The target is Bbp31, a protein from Burkholderiaceae; the sequence used here may be a single domain of it.

Target sequence: MNNIPQAYLHTPSELVVLLVRAGWSQEEIANETESTQATISRILHGMHKDPKYSLVVKLRNAVLKLEELVE

The binder is a helical minibinder of 94 residues, starting from: MLREEIREEIREFKRKARKATSREEIRRLFREAFKKIIKVLKEEGVSPRKARKYIRSGMKEVKENADEYSKGLYRLILYGILLRAVRKLLKELQ

Computed backbone of the complex, before any changes:
């Protein structure tokens, strides 16, 4: 039994890495998380170490959506 | 049914890879999971050549930098590649 989804154990940078490796563009991630491509790029490259919690939640939700294999 | 069977194999990879002690073990677990998933999809008509192509495409950059990734990052990258490949292959069935 998995009591804690793995998405909650990752840093924001790791969440973005997962989405990119799963085939999402930075623009698609930005659209899904209601942010900007520039913000996603900074998170990916470790240049934004403390993003807002609401953005982190949206990144986690995007990963959960991906894990359900639905579009 | 089909999709749920595949989700179970992906969840099993995720559980085992978290416990793995080396990048080599994570790679072995990745290949085992992918083989099982391809076996399921092949029965539904998915081309194994296309399946190998999606994996090869995702692994190209990883192979060039494999020694630079921590075990945790390596696991995450392979997990993403697995999800991408499976998603593309499921689309092929629609």
């Amino acid at each position: 039994m998995n009591n804690i989804p793995q998405a909650y154990l990752h840093t924001p940078s790791e969440l973005v890495v997962l989405l990119v490796r799963a085939g999402w563009s930075q623009e698609e991630i930005a659209n899904e998380t209601e942010s900007t491509q520039a913000t996603i790029s900074r998170i990916l490259h470790g240049m934004h170490k403390d993003p807002k919690y609401s953005l982190v939640v949206k990144l986690r939700n995007a990963v959960l959506k991906l894990e359900e294999l639905v579009e | 049914m089909l999709r749920e069977e595949i989700r179970e194999e992906i969840r099993e990879f995720k559980r085992k890879a978290r416990k793995a002690t080396s990048r080599e073990e994570i790679r072995r677990l990745f290949r085992e999971a992918f083989k099982k998933i391809i076996k399921v999809l092949k029965e539904e008509g998915v081309s194994p050549r296309k399946a190998r192509k999606y994996i090869r495409s995702g692994m190209k950059e990883v192979k060039e930098n494999a020694d630079e990734y921590s075990k945790g990052l390596y696991r995450l990258i392979l997990y993403g590649i697995l999800l991408r490949a499976v998603r593309k292959l499921l689309k092929e069935l629609q």

The site spans two helical stretches of the target, one carrying Glu14, Val17, Leu18, Arg21 and Ala22, the other Leu66, Glu67 and Leu69. The starting binder lays helix 4 across both, with support from helices 1 and 3. All edits are in the binder. Every structure and every shift in binding described here comes from computation, and none has been checked by experiment.

## Mutant 1

R7K changes an arginine that forms a salt bridge and a backbone hydrogen bond with target Glu68; R84F changes one lying against target Ala22 and Gly23. Predicted affinity is higher, and both edits are kept. Lys7 meets target Val70 and hydrogen-bonds to the Glu71 backbone. Phe84 keeps the old partners, whose small, uncharged surface plausibly suits a flat ring, though either edit could be responsible.

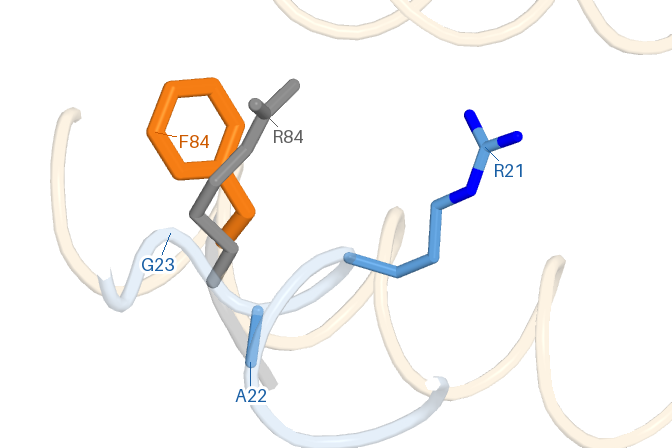
R84F beside target Arg21, Ala22 and Gly23, with the old side chain gray, the new one orange and target residues blue, as in all close-ups. Here and below, any dashes link polar atoms that lie close in one sampled model; the text counts only contacts that most of the models share.

## Mutant 2

L2I, L83A and F84Y alter residues touching target Leu69, Leu66 and Ala22/Gly23, respectively. This is a much poorer predicted binder, with no reliable placement on the target. Alanine may leave a hydrophobic gap, or tyrosine's hydroxyl may lack a partner.

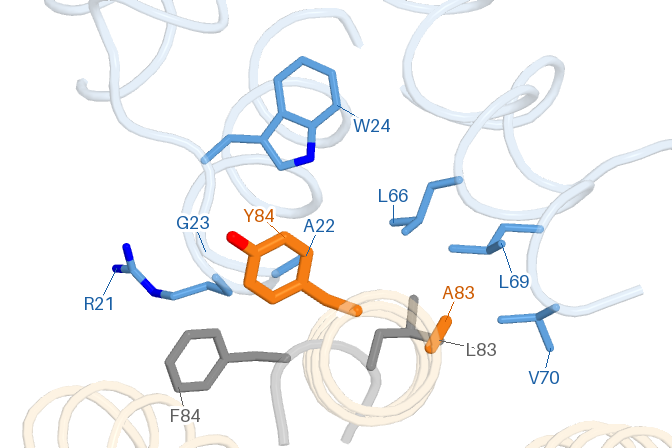
F84Y and L83A near target Ala22, Gly23 and Leu66.

## Mutant 3

K7L and R11I replace side chains that hydrogen-bond to the target backbone at Glu71 and Val70. The pair is expected to hurt badly, and the binding mode becomes uncertain. Neither new side chain can donate a hydrogen bond or complement the target's acidic end.

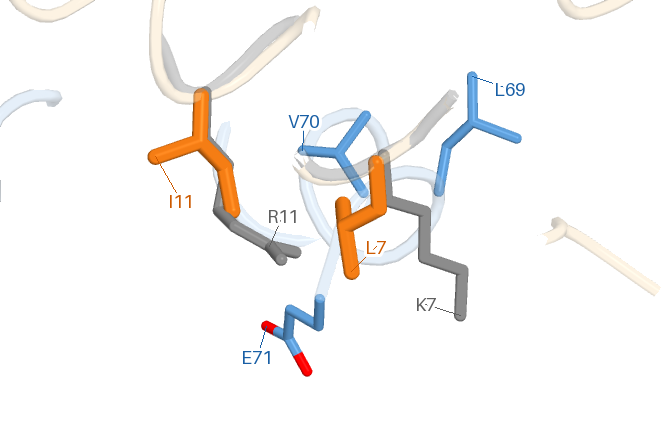
K7L and R11I, laid onto the earlier pose, near target Val70 and Glu71.

## Mutant 4

R75M, I77T and Y79L all fall in helix 4. Arg75 grazes target Gln6, Ile77 rests on target Arg21, and Tyr79 covers target Leu18 while hydrogen-bonding to Glu67. Predicted affinity is far lower, and no dependable complex emerges. Losing tyrosine's ring and hydroxyl is one likely cause.

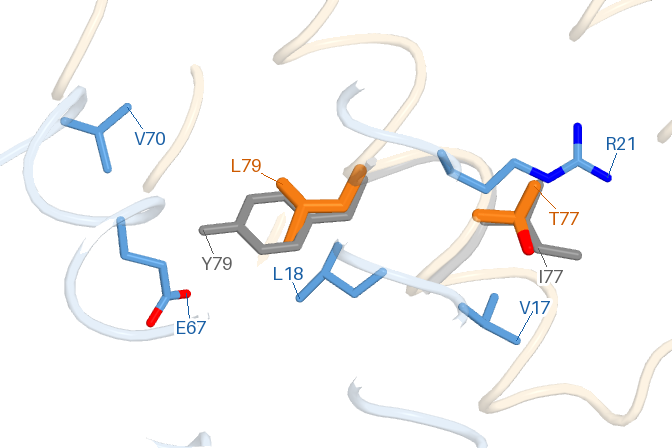
Y79L and I77T, laid onto the earlier pose, near target Leu18, Arg21 and Glu67.

## Mutant 5

S57E changes a residue with no lasting contact, E61D shortens the salt-bridge partner of target Arg21, and L76A trims a leucine against target Glu14. The mutant is a better predicted binder and becomes the best design so far. Glu57 makes no steady contact, Asp61 only brushes Arg21, and Ala76 still meets Glu14. The binder's Gly58 backbone now hydrogen-bonds to Arg21, while its Leu73 reaches Glu14 and its Arg18 reaches target Tyr8. Smaller side chains may let the helices settle closer.

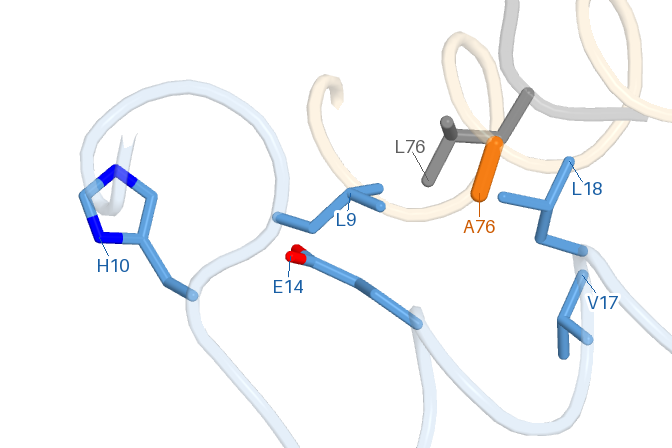
L76A beside target Glu14, Val17 and Leu18.

## Mutant 6

R18E, L73I and L90K affect an arginine on target Tyr8, a leucine on target Ser13, Glu14 and Val17, and a leucine grazing target Leu69. Together they are expected to help, and all are carried forward. Ile73 holds Ser13 and Glu14, while Glu18 and Lys90 make only glancing contact. Binder Ala76 gains target Val17 and Leu18, suggesting snugger seating, although binder Ile77 loses Val17 and Lys14 loses Tyr8.

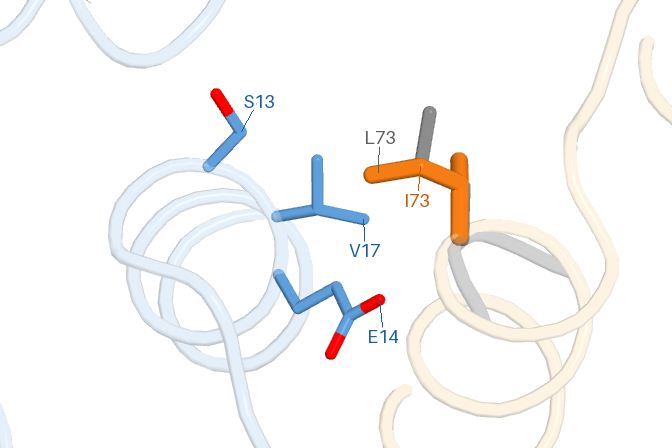
L73I beside target Ser13, Glu14 and Val17.

## Mutant 7

I77V, Y79E and F84L change the residues on target Arg21, Leu18/Glu67 and Ala22/Gly23. Predicted affinity is much lower, with no trustworthy pose. Two aromatic rings disappear, and the new glutamate could repel Glu67.

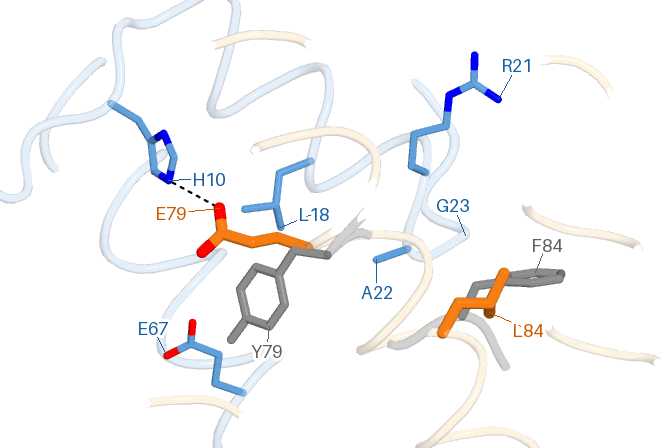
F84L and Y79E near target Leu18, Ala22, Gly23 and Glu67.

## Mutant 8

K14N removes a lysine salt-bridged to target Glu67, while Y69F and I81M alter residues that skim target Arg21. The result is a far poorer predicted binder. In a shifted pose, Asn14 and Phe69 lack steady contacts, Met81 reaches target Leu66, and binder Gly58 loses its bond to Arg21. The missing charge pair may have helped position the binder.

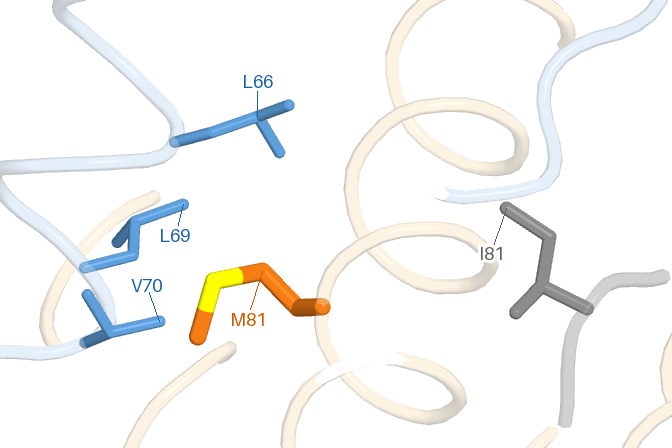
I81M near target Leu66, Leu69 and Val70, with the old binder laid onto the new pose.

## Mutant 9

G72N, I73F and G80L add bulk to helix 4. Gly72 grazes target Glu14, Ile73 sits on target Ser13 and Glu14, and Gly80 lightly touches target Leu18, Arg21 and Ala22. These edits are expected to hurt greatly. Phe73 spreads over target His10, Glu14, Val17 and Leu18, and Leu80 meets Leu18, but the binder moves, losing its Lys14 salt bridge and Gly58 hydrogen bond. The bulk probably prevents close seating.

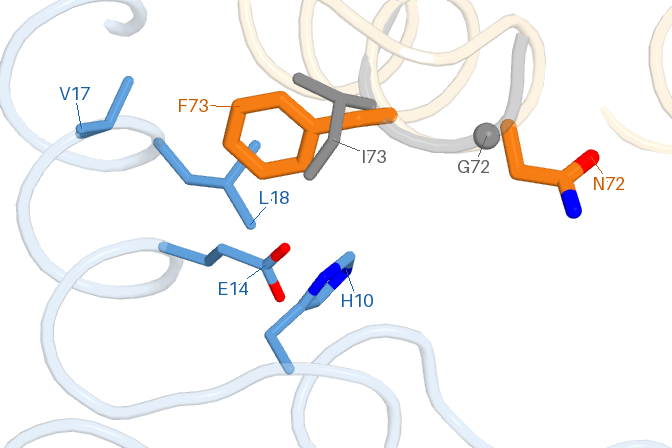
I73F and G72N near target His10, Glu14, Val17 and Leu18, with the old binder laid onto the new pose.

## Mutant 10

I10V shortens a residue on target Val70, and E18R reverts one grazing target His10. R87V removes an arginine that touches target Leu69 and hydrogen-bonds to the Ala22 backbone. Predicted affinity ends up far lower. The valines retain Val70 and Leu69, but the pose shifts, and binder Lys7 and Arg11 lose Val70. The contacts do not reveal which edit causes this.

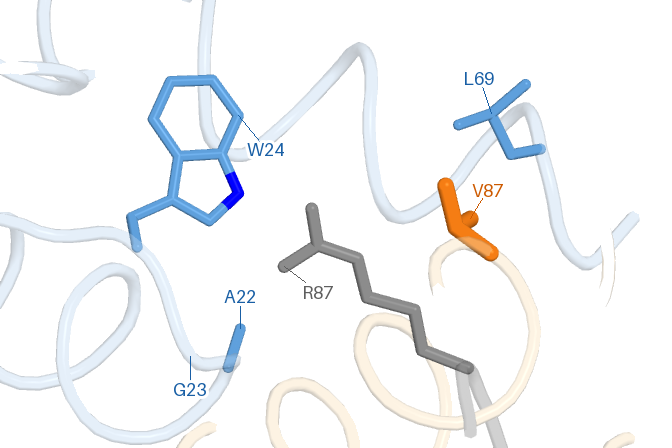
R87V near target Ala22, Gly23 and Leu69.

## Mutant 11

K7L replaces the lysine at target Val70 and Glu71, I73L reverts the residue on target Ser13 and Glu14, and I81F enlarges one skimming target Arg21. This mutant is a much poorer predicted binder and cannot be placed reliably. Leu73 was accommodated earlier, so the lost lysine or the added ring seems the likelier cause.

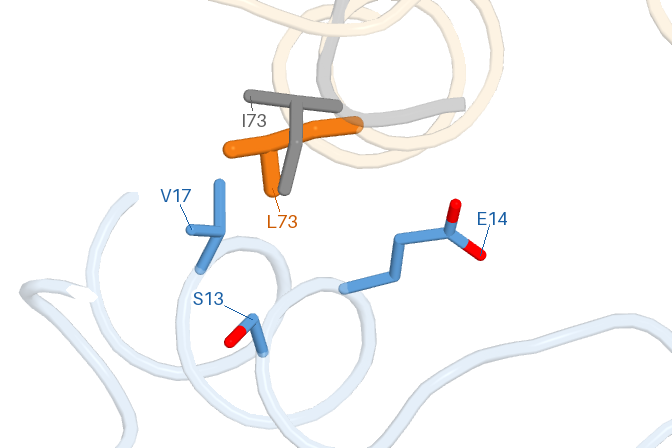
I73L, laid onto the earlier pose, beside target Ser13, Glu14 and Val17.

## Mutant 12

V62N changes a valine just reaching target Arg21; L83F changes a leucine against target Leu66 and Val70. The combination is expected to hurt severely, leaving the pose unresolved. Phenylalanine may crowd this patch, or asparagine may weaken the binder's own packing.

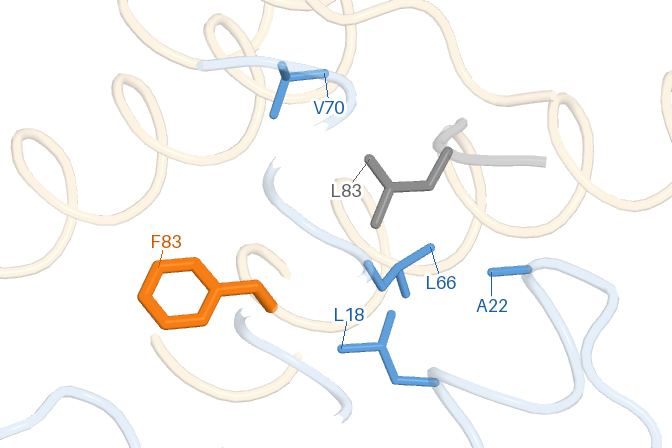
L83F, laid onto the earlier pose, near target Leu66 and Val70.

## Mutant 13

K19R and A85V alter residues without steady target contacts, and R87I replaces the arginine at target Ala22 and Leu69. Predicted affinity is about the same, so the edits are not kept. Ile87 gives up the hydrogen bond but lies against target Leu69 and Val70, and binder Arg11 trades Val70 for a salt bridge with target Glu71. Gains and losses appear to balance.

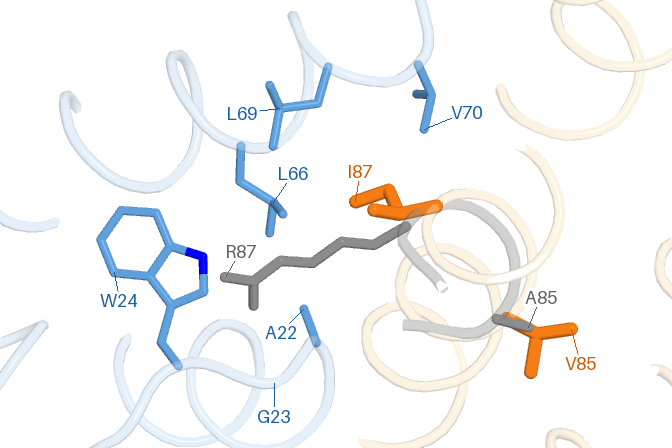
R87I and A85V near target Ala22, Leu69 and Val70.

## Mutant 14

E4R changes a residue with no regular contact, I10V shortens the one on target Val70, and R87I again replaces the partner of target Ala22 and Leu69. The set is expected to make little difference, and the best design so far stands. Val10 loses its contact, while Ile87 covers target Leu66, Leu69 and Val70, perhaps compensating. I10V is therefore unlikely to explain mutant 10 by itself.

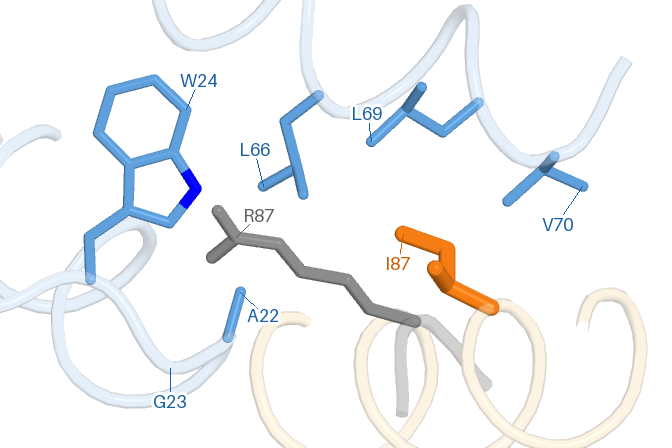
R87I near target Leu66, Leu69 and Val70.

## Mutant 15

I10R, G58V and F84L replace the isoleucine on target Val70, the glycine whose backbone binds target Arg21, and the ring over target Ala22 and Gly23. Predicted affinity is far lower, without a credible pose. Valine could obstruct Arg21's approach, and the other edits may weaken nonpolar packing.

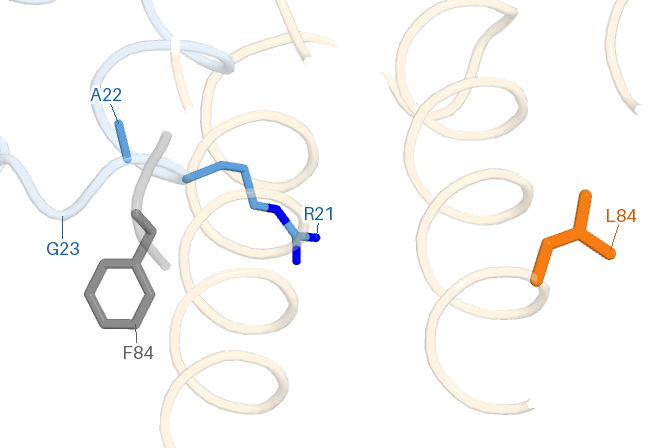
F84L, laid onto the earlier pose, beside target Arg21, Ala22 and Gly23.

## Mutant 16

I73Q, A76F and R87S alter residues on target Ser13/Glu14, Glu14/Val17/Leu18 and Ala22/Leu69, respectively. They give a far poorer predicted binder whose position is uncertain. A rigid ring may not fit at 76, and serine offers neither arginine's reach nor isoleucine's nonpolar surface.

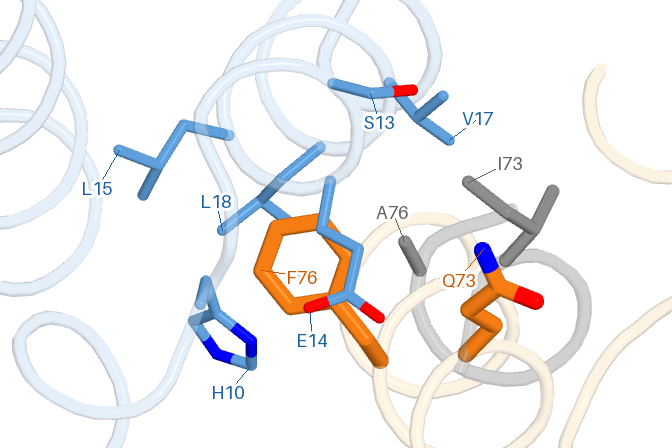
A76F and I73Q near target Ser13, Glu14, Val17 and Leu18.

## Mutant 17

E18A changes the glutamate grazing target His10, G80N the glycine facing target Leu18, Arg21 and Ala22, and F84M the ring on target Ala22 and Gly23. These are expected to hurt substantially, and no convincing complex forms. Asparagine may force a polar group into a tight, largely nonpolar space.

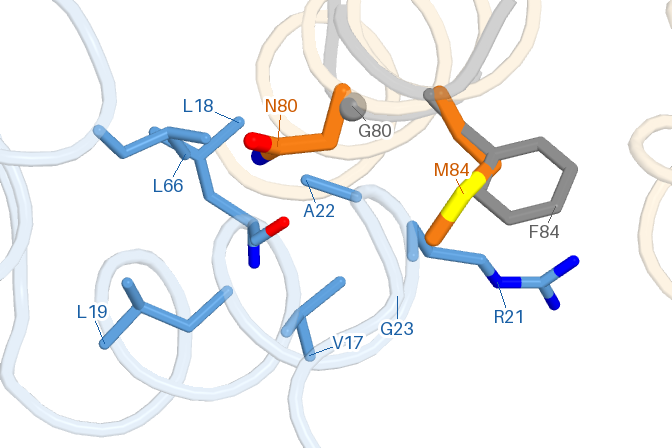
F84M and G80N, laid onto the earlier pose, near target Leu18, Arg21, Ala22 and Gly23.

## Mutant 18

K7F and R11E remove the hydrogen-bond donors to target Glu71 and Val70, and G58A adds a methyl group to the backbone partner of target Arg21. Predicted affinity is much lower, and the pose is in doubt. Glu11 probably repels the acidic end of the target.

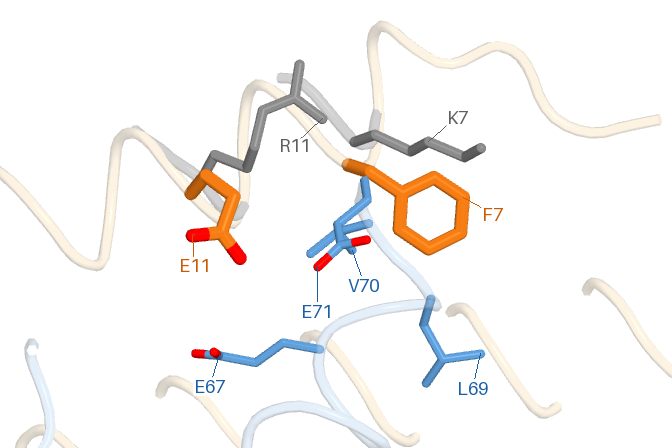
K7F and R11E, laid onto the earlier pose, near target Glu67, Val70 and Glu71.

## Mutant 19

G80I, F84L and K90R change the glycine facing target Leu18, Arg21 and Ala22, the ring on target Ala22 and Gly23, and a lysine brushing target Leu69. This is a much poorer predicted binder. The pose shifts, putting Ile80 on target Leu66 and Leu84 on target Val70, and binder Gly58 loses Arg21. Bulk at 80 again seems to displace helix 4.

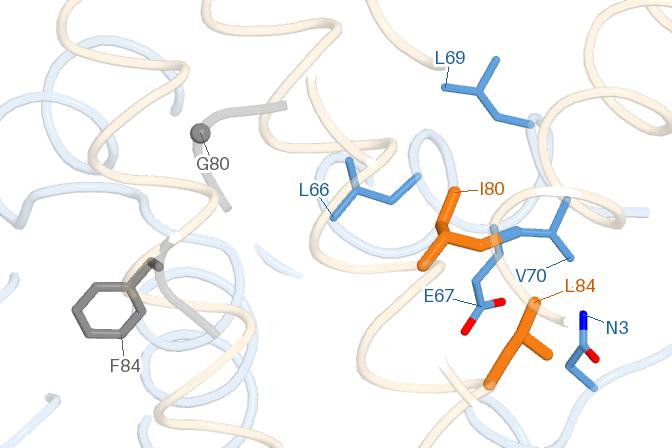
F84L and G80I near target Leu66 and Val70, with the old binder laid onto the new pose.

## The overall best design

Mutant 6 is best overall, carrying R7K, R18E, S57E, E61D, L73I, L76A, R84F and L90K. Its predicted affinity is far higher than the starting design's, and its interface is modelled with confidence.

Final sequence: MLREEIKEEIREFKRKAEKATSREEIRRLFREAFKKIIKVLKEEGVSPRKARKYIREGMKDVKENADEYSKGIYRAILYGILLFAVRKLKKELQ

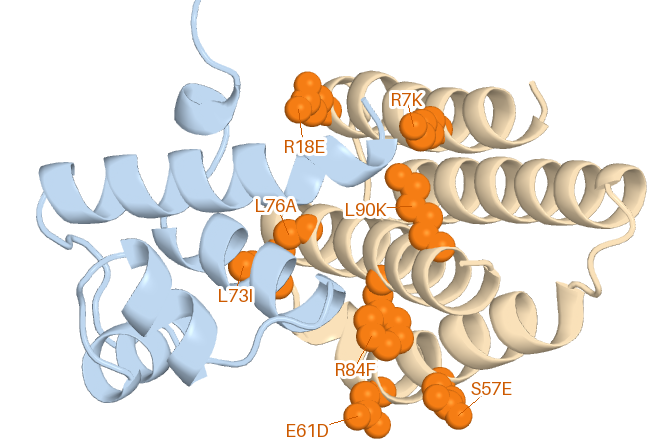
The final complex, with the target pale blue, the binder pale orange and side chains that differ from the start as orange spheres.

## What this target wants

Edits always came in groups, so preferences at single positions are inferences. The predictions favor a closely seated helix 4, with binder Ile73, Ala76 and Gly80 facing the target helix from Ser13 to Ala22. They favor nonpolar Ile77 on target Arg21, Leu83 on target Leu66 and Val70, and Phe84 over target Ala22 and Gly23. Binder Tyr79 both covers target Leu18 and hydrogen-bonds to Glu67. Position 87 accepts arginine or isoleucine.

Around this core, the predictions favor positive side chains: binder Lys7 and Arg11 at the backbone of target Glu71 and Val70, Lys14 at target Glu67, and Arg75 at target Glu14. Glycine at binder position 58 leaves its backbone open to target Arg21.

They disfavor designs that enlarge binder Gly58 or Gly80, put rings at 73, 76 or 83, replace Tyr79 or Phe84, or remove the positive charge at 7, 11 or 14.